Biochemist: The target is 2-C-methyl-D-erythritol 4-phosphate cytidylyltransferase from Eubacteriales, and the binder is a 93-residue minibinder.
Target sequence: MLQSYANQFCITKLKWIFPGGSNGQESIHNGIYGLKEAGCGDDDLVLVHDAVRPLLSQDIISSNIAICQKYGYAITGIKCREAILESEDGFTTNTSIPRDKLIRTQTPQTFRLGNLIAAHEEAKEKGIANSVASCTLMAELGGRQMHIVPGSEKNIKITTVEDLEILKALMKVQPEAWLK
Starting binder: SINIDLEKYLELQRELIDGIIEIEGPSEEGGESVAIIAYRKLGEKNPELAELYIEYKEALEKELEEKSDDPELIKVVMNLPPEALKAFVEMHS

Predicted starting complex, target first:
């Protein structure tokens, strides 16, 4: 599987494999500490990406690296286009959330190694053990400004048979001509 | 026509990526799949490389915006594999 991901992204610079943990936060913890033990420095960049998003483009990867190098925190995201309601019970609501201030997050999410390690150490001190995303961990801890890297609607998660049907359709799409 | 040096843009895009690791285990987005982490050693790469990449990317986006009113199509084009992007630019130059 490791060589398969490198081939999928046309990347020949594969270096390490690390065991994951019992949840996503622990898996990332094992990876970043493994990188530190392997000699990576605190200023090296770490791009965290969920392999359930197989249509990731090189532009999104390279933009994450470039933005993170400049600003320190890069989060792939797209504009929220849906009307969003708040519901405590999942069946009723009387509250909407304005979408014009919302970003739907995706992976990759990219950080300096030292900053991500520091965030994981602070999370442990505060009893945060199973964050849903690295960016929400950063926001919960505070004191960090994250920059949005434009993502893509095609950067979808593949978790169901229906998602696989969507993936097949997306791989067949040809760019249309620009002419009007 | 598209005037940006596309070969230089694609070269910059490739040079920013230094390596990939794989983590075998659960991911933060609720999957049972492997998380992939790529990293870049800052001491081995010119910081100006990232700034130049952004400059070329923005120039390409601007040229595409001059030819299309559809921002979603521009995003699709920007996410094409290198060979497909070259073909697209050549077809529309």
């Amino acid at each position: 599987m490791l060589q398969s991901y490198a081939n999928q992204f046309c990347i020949t610079k594969l270096k390490w494999i690390f065991p994951g943990g019992s949840n996503g936060q622990e898996s990332i913890h094992n990876g970043i500490y493994g990188l530190k033990e392997a000699g990576c420095g605190d200023d090296d960049l770490v791009l965290v990406h969920d392999a359930v998003r197989p249509l990731l483009s090189q532009d999104i990867i390279s933009s994450n690296i470039a933005i993170c190098q400049k600003y320190g925190y890069a989060i792939t995201g797209i504009k929220c286009r849906e009307a969003i309601l708040e519901s405590e019970d999942g069946f009723t609501t009387n509250t909407s959330i304005p979408r014009d201030k919302l970003i739907r997050t995706q992976t990759p999410q990219t950080f300096r190694l030292g900053n991500l390690i520091a965030a994981h150490e602070e999370a442990k001190e505060k009893g945060i053990a199973n964050s849903v995303a690295s960016c929400t961990l950063m926001a919960e801890l505070g004191g960090r400004q994250m920059h949005i890297v434009p993502g893509s609607e095609k950067n979808i998660k593949i978790t169901t048979v229906e998602d696989l049907e969507i993936l097949k359709a997306l791989m067949k799409v040809q760019p249309e001509a620009w002419l009007k | 026509s598209i005037n940006i040096d596309l070969e230089k843009y694609l070269e910059l895009q490739r040079e920013l990526i230094d390596g990939i690791i794989e983590i075998e285990g659960p991911s933060e987005e609720g999957g049972e799949s492997v998380a992939i982490i790529a990293y870049r050693k800052l001491g081995e790469k010119n910081p100006e490389l990232a700034e130049l990449y952004i400059e070329y990317k923005e120039a390409l986006e601007k040229e595409l915006e001059e030819k299309s009113d559809d921002p979603e199509l521009i995003k699709v084009v920007m996410n094409l594999p290198p060979e497909a992007l070259k073909a697209f630019v050549e077809m529309h130059s």
Both the structures and the binding outcomes we discuss are computed predictions; none of them has been measured.

Biochemist: The first mutant carries D18A. D18 sits on the binder's helix 1, where it only grazes target K15. Quick question: does D18A make the binder bind the target better?

Structural biologist: No, it is predicted to bind worse, so the starting binder remains the working design. The model no longer settles on a reliable arrangement, so no new contact can be read for A18. One possible reason is that alanine removes a negative charge close to a target lysine.

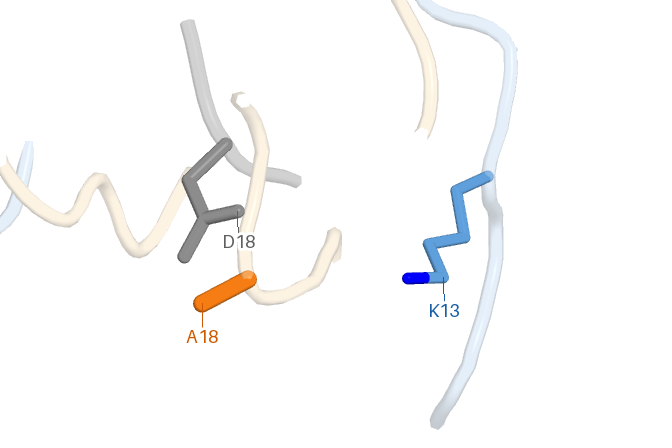
Close-up of D18A with target K13 drawn; the old side chain is gray, the new one orange and the target's residues blue. Throughout, dashed lines are the polar contacts of just the one model drawn; the discussion ignores those that don't recur across predictions.

Biochemist: Next, Q13Y and E29D together. Q13, on helix 1, packs against target Q58, and its backbone hydrogen-bonds to target S62. E29, in a loop, forms a salt bridge with target R53, lies against D50 and K157, and hydrogen-bonds to D50 through its backbone, though its own charge sits near D50's like charge. Does this pair weaken the interaction between binder and target?

Structural biologist: Yes, the predicted interaction weakens, and the working design stays as it was. Neither new side chain has a dependable position. Aspartate keeps the charge but is shorter, so it may reach R53 less well. The tyrosine could equally be at fault, as the two were not separated.

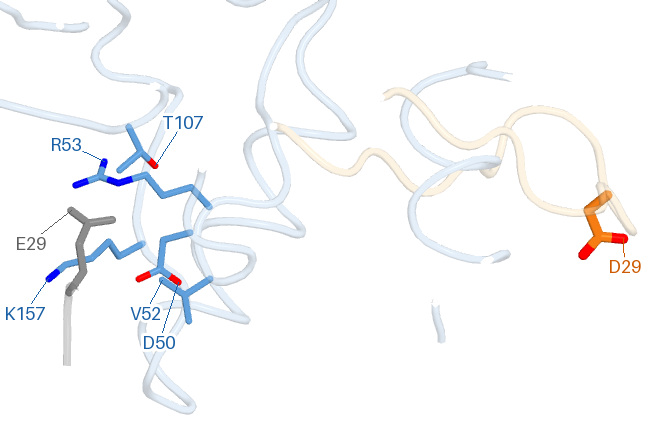
Close-up of E29D, laid onto the earlier design's pose, with target D50, V52, R53, T107 and K157.

Biochemist: Now L16I with K57E. L16, on helix 1, packs on target S62 and I65. K57, on helix 2, forms a salt bridge with target D59. Would the pair tighten or loosen the grip on the target?

Structural biologist: Loosen it, according to the prediction, so the working design is unchanged. The modelled complex loses its defined pose. K57E puts a negative charge where a positive one was pairing with D59, so repulsion is a plausible cause, but L16I changed at the same time and may contribute.

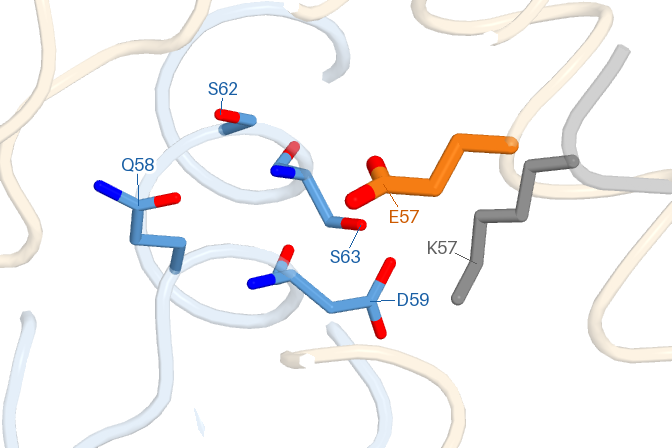
Close-up of K57E, laid onto the earlier design's pose, with target Q58, D59, S62 and S63.

Biochemist: L16 again, this time as L16F, together with I37V. I37 is on strand 2 and packs on target L47. What's the verdict on this mutant?

Structural biologist: Unfavourable, with weaker predicted binding; the working design stands. No trustworthy contacts emerge for F16 or V37. Phenylalanine is bulkier than leucine and valine is smaller than isoleucine, so either could disturb a nonpolar fit. The result doesn't say which.

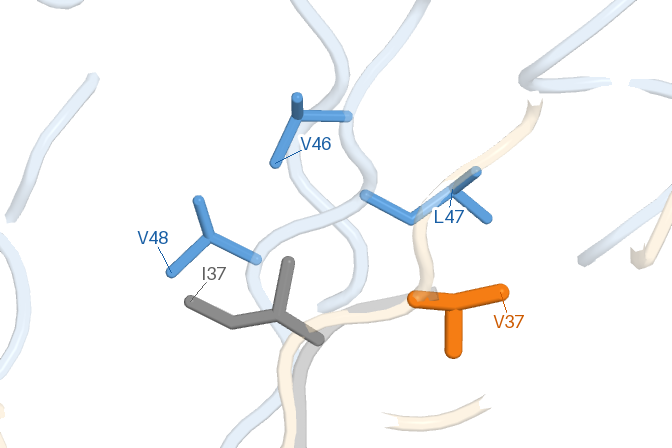
Close-up of I37V with target V46, L47 and V48.

Biochemist: Next, Y9F and Y53F. Y9 on helix 1 and Y53 on helix 2 both hydrogen-bond to target D59, and Y53 also packs on target S62. Quick question: does losing both hydroxyls make the binder bind better?

Structural biologist: No, the prediction is worse binding, and the working design is kept. The interface can't be placed with confidence. Phenylalanine keeps the ring but cannot make the hydroxyl's hydrogen bond, which probably matters beside a charged aspartate. How much each tyrosine contributes stays open.

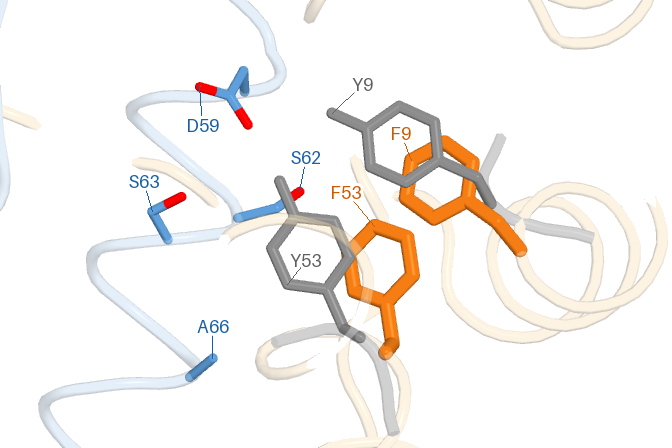
Close-up of Y9F and Y53F, laid onto the earlier design's pose, with target D59, S62, S63 and A66.

Biochemist: E29D returns, now paired with I54S. E29 still has its salt bridge to target R53, and I54, on helix 2, packs on target A66. Does this combination weaken the interaction?

Structural biologist: Yes, it is expected to weaken it, so the working design doesn't change. Again the model finds no firm pose. I54S swaps a greasy side chain for a small polar one next to A66, which likely costs nonpolar contact. E29D has now been in two weaker mutants, each time with a partner, so suspicion is fair but proof is lacking.

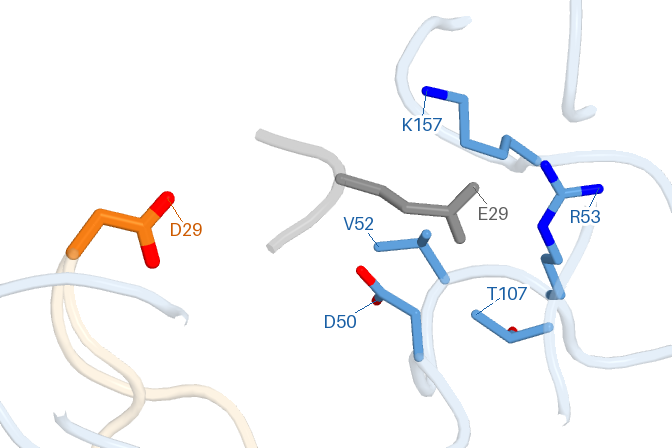
Close-up of E29D, laid onto the earlier design's pose, with target D50, V52, R53, T107 and K157.

Biochemist: V77K is a single substitution on helix 3, at a residue with no lasting contact with the target. Would it tighten or loosen the grip?

Structural biologist: Loosen it, the model predicts, and the working design remains. The mutant's pose is too uncertain to show what K77 does. Since V77 had no steady contact to lose, the contacts don't explain this result.

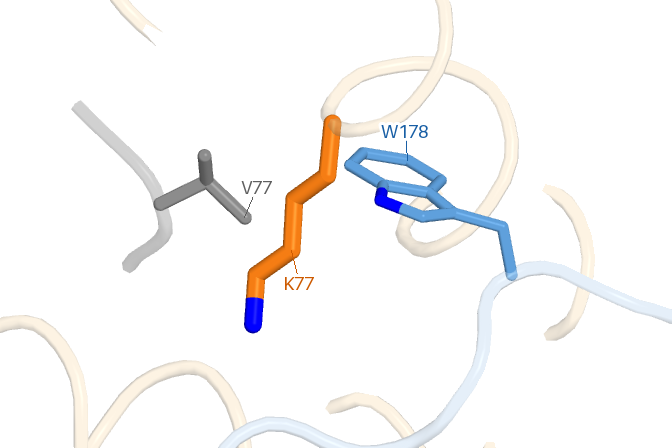
Close-up of V77K, laid onto the earlier design's pose, with target W178.

Biochemist: A50Y changes a small residue on helix 2 that packs on target A66. What's the verdict?

Structural biologist: Unfavourable: binding is predicted to be weaker, and the working design holds. Y50 has no reliable placement. A likely reason is size, as a tyrosine needs far more room than an alanine resting against another alanine.

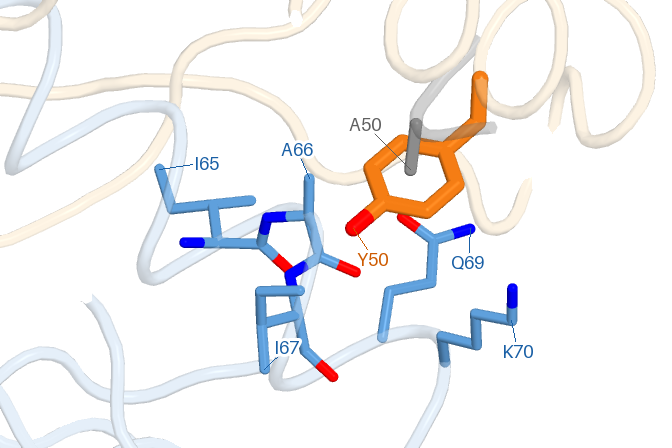
Close-up of A50Y, laid onto the earlier design's pose, with target I65, A66, I67, Q69 and K70.

Biochemist: L73W puts a large aromatic on helix 3, where L73 makes no steady target contact. Quick question: does it make the binder bind better?

Structural biologist: No, predicted binding stays about the same, so the substitution isn't carried forward. W73 finds no steady partner either. Elsewhere, the binder's I17 and I20 lose target I11, while Q13 gains S62 and I20 gains K13. With nothing gained at position 73 itself, a neutral result is unsurprising.

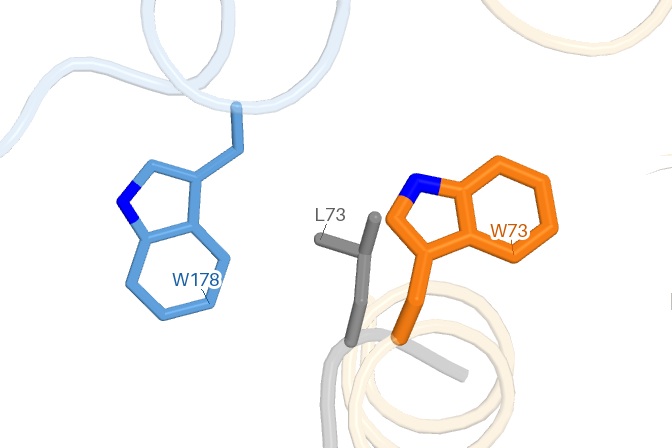
Close-up of L73W with target W178.

Biochemist: N79Q lengthens a side chain on helix 3 by one carbon. N79 hydrogen-bonds to target S57 and packs against it. Does the substitution weaken the interaction?

Structural biologist: No, the interaction is predicted to tighten, and this mutant becomes the working design. Q79 gives up S57, packs on target D59 and I60, and its side chain hydrogen-bonds to the backbone of G151. The longer amide probably reaches more of the surface while staying polar. The binder's K57 also gains a hydrogen bond to S63, and V76 and L80 now pack on W178.

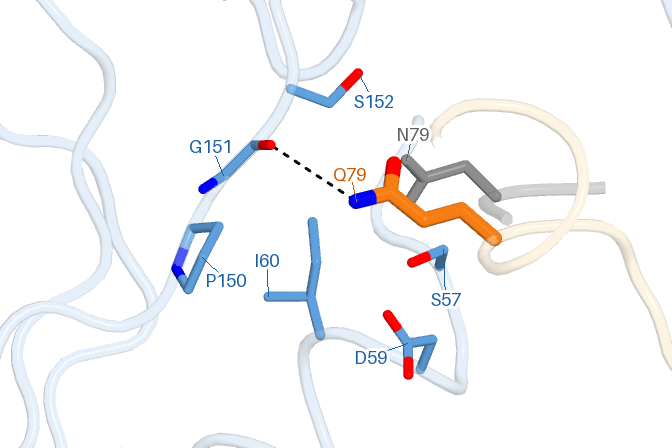
Close-up of N79Q with target S57, D59, I60, P150, G151 and S152.

Biochemist: On that new background, E28P. E28 is in a loop, packs on target G24, I28 and A133, and hydrogen-bonds to S134, including its backbone. Would proline tighten or loosen the grip?

Structural biologist: Neither, by prediction, so the working design keeps E28. P28 still packs on G24 and I28 but loses A133 and the hydrogen bonds to S134. Those bonds, then, seem to add little to predicted binding here.

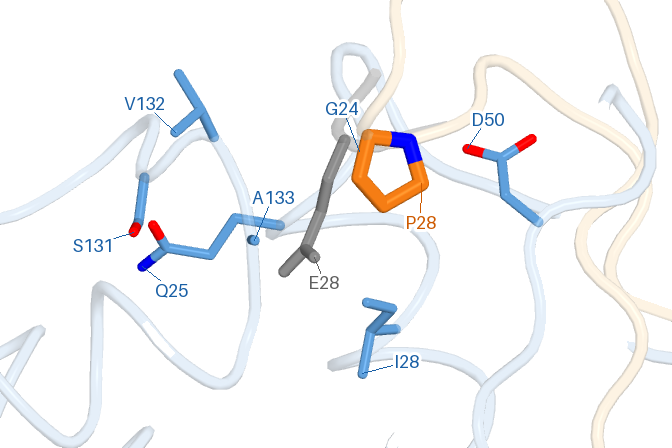
Close-up of E28P with target G24, Q25, I28, D50, S131, V132 and A133.

Biochemist: Y9R puts a positive charge on helix 1, where Y9 now only brushes target D59. What's the verdict?

Structural biologist: Unfavourable, with much weaker predicted binding; the working design keeps Y9. The modelled complex loses any dependable arrangement. An arginine facing an aspartate looks attractive on paper, yet the prediction goes strongly the other way, and the contacts don't show why.

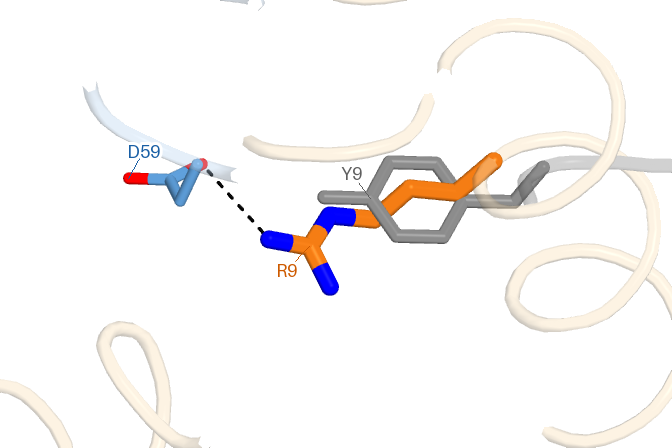
Close-up of Y9R with target D59.

Biochemist: Now E22M with I54F. E22, on strand 1, packs on target L2, and its backbone pairs with W16 and F18. I54 packs on target A66. Quick question: does the pair make the binder bind better?

Structural biologist: No, it is predicted to bind worse, and the working design is retained. M22 keeps the backbone pairing but loses L2. F54 keeps A66 and adds S63. Elsewhere, the binder's I20 loses I11 and V76 loses W178. Those lost nonpolar contacts may outweigh the gain, though the two substitutions can't be told apart.

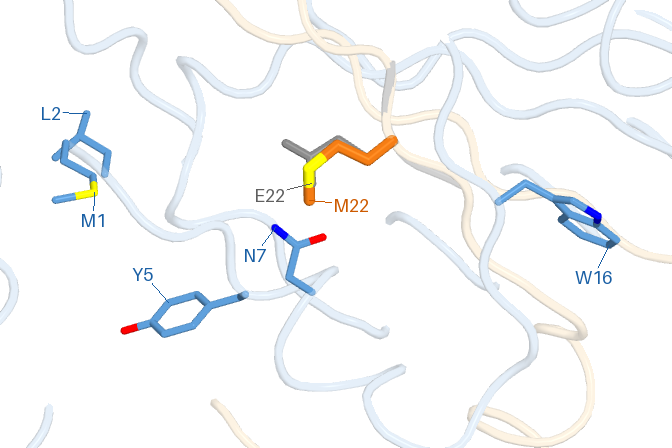
Close-up of E22M with target M1, L2, Y5, N7 and W16.

Biochemist: A84K is on helix 4, where A84 packs on target P175. Does it weaken the interaction?

Structural biologist: No, the predicted interaction is essentially unaffected, so A84 stays in the working design. K84 makes no steady contact, and the binder's V76 also loses W178. The A84 contact with P175 therefore looks dispensable.

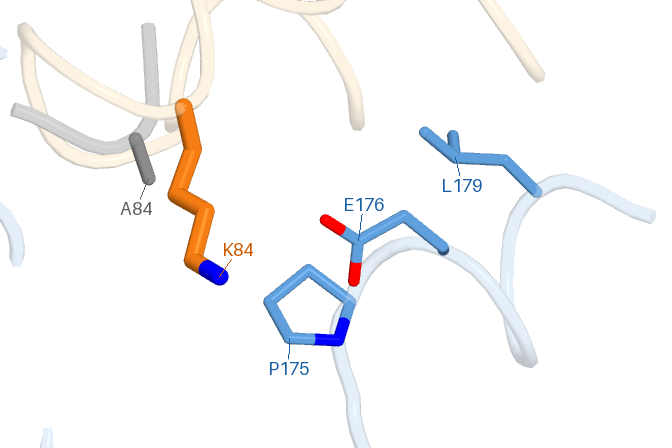
Close-up of A84K with target P175, E176 and L179.

Biochemist: K41N removes a positive charge from a binder loop, where K41 packs on target D44. Would it tighten or loosen the grip?

Structural biologist: Tighten it, by prediction, and K41N joins N79Q in the working design. N41 still packs on D44, so a lysine's charge doesn't seem to be needed there. The pose also shifts: Y9 hydrogen-bonds to D59, Q13 to S62, and I17 moves from I61 to Q58, while I20 loses I11. The gain may come from that resettling more than from position 41 itself.

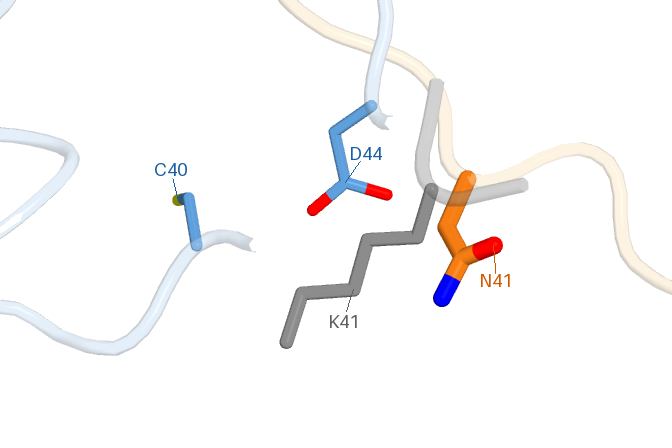
Close-up of K41N with target C40 and D44.

Biochemist: Then Y9M with E22G. Y9 hydrogen-bonds to target D59, and E22 now only skims L14 and K15. What's the verdict on this mutant?

Structural biologist: Favourable: predicted binding improves, and both substitutions enter the working design. M9 has no steady contact, and G22 merely skims I11 and K13. The pose shifts again, so that I20 packs on I11, I23 on L2 and E24 on F18, while I36 loses H49 and A51. Better nonpolar contact along strand 1 may explain the gain, but credit can't be divided between the two.

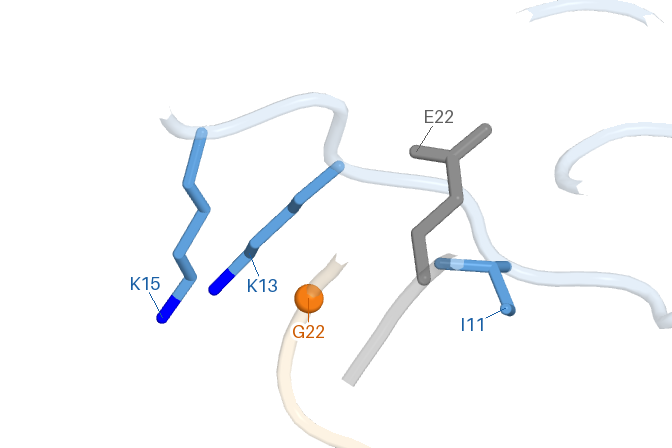
Close-up of E22G, with the old binder laid onto the new pose, and target I11, K13 and K15.

Biochemist: So where does the design end up?

Structural biologist: This last mutant is the best overall. It carries Y9M, E22G, K41N and N79Q, and is predicted to bind far better than the starting binder.
Final binder: SINIDLEKMLELQRELIDGIIGIEGPSEEGGESVAIIAYRNLGEKNPELAELYIEYKEALEKELEEKSDDPELIKVVMQLPPEALKAFVEMHS

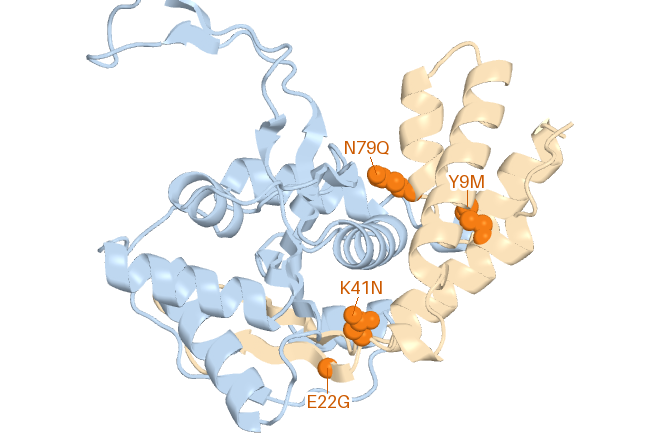
The whole final complex, with the target pale blue, the binder pale orange and the side chains that differ from the start as orange spheres.

Biochemist: What does this target want from a binder?

Structural biologist: The predictions favor nonpolar side chains where the target is greasy: I17 and I20 on the target's I11 and Q58 to I65 region, I23 on L2 and L14, I37 on L47, and I54 on A66 and I67. L16 belongs here too, since both mutants that changed it did worse, though never alone. Position 50 should stay small.

Around target D59, they favor a positive K57 and a hydroxyl at Y53, though both were tested only in pairs. Position 79 wants a long, polar glutamine that reaches D59, I60 and the backbone of P150 and G151. At position 41, asparagine beats lysine, and in the final model it hydrogen-bonds to D43, D44 and Q69, while neighbouring R40 pairs with D44's charge.

Avoid arginine at position 9, where methionine is acceptable alongside E22G. Keep D18, and avoid lysine at 77, even though the contacts don't explain that loss. Shortening E29 looks risky, but that is unproven. Positions 28, 73 and 84 tolerated the changes tried, so they offer little leverage on predicted binding.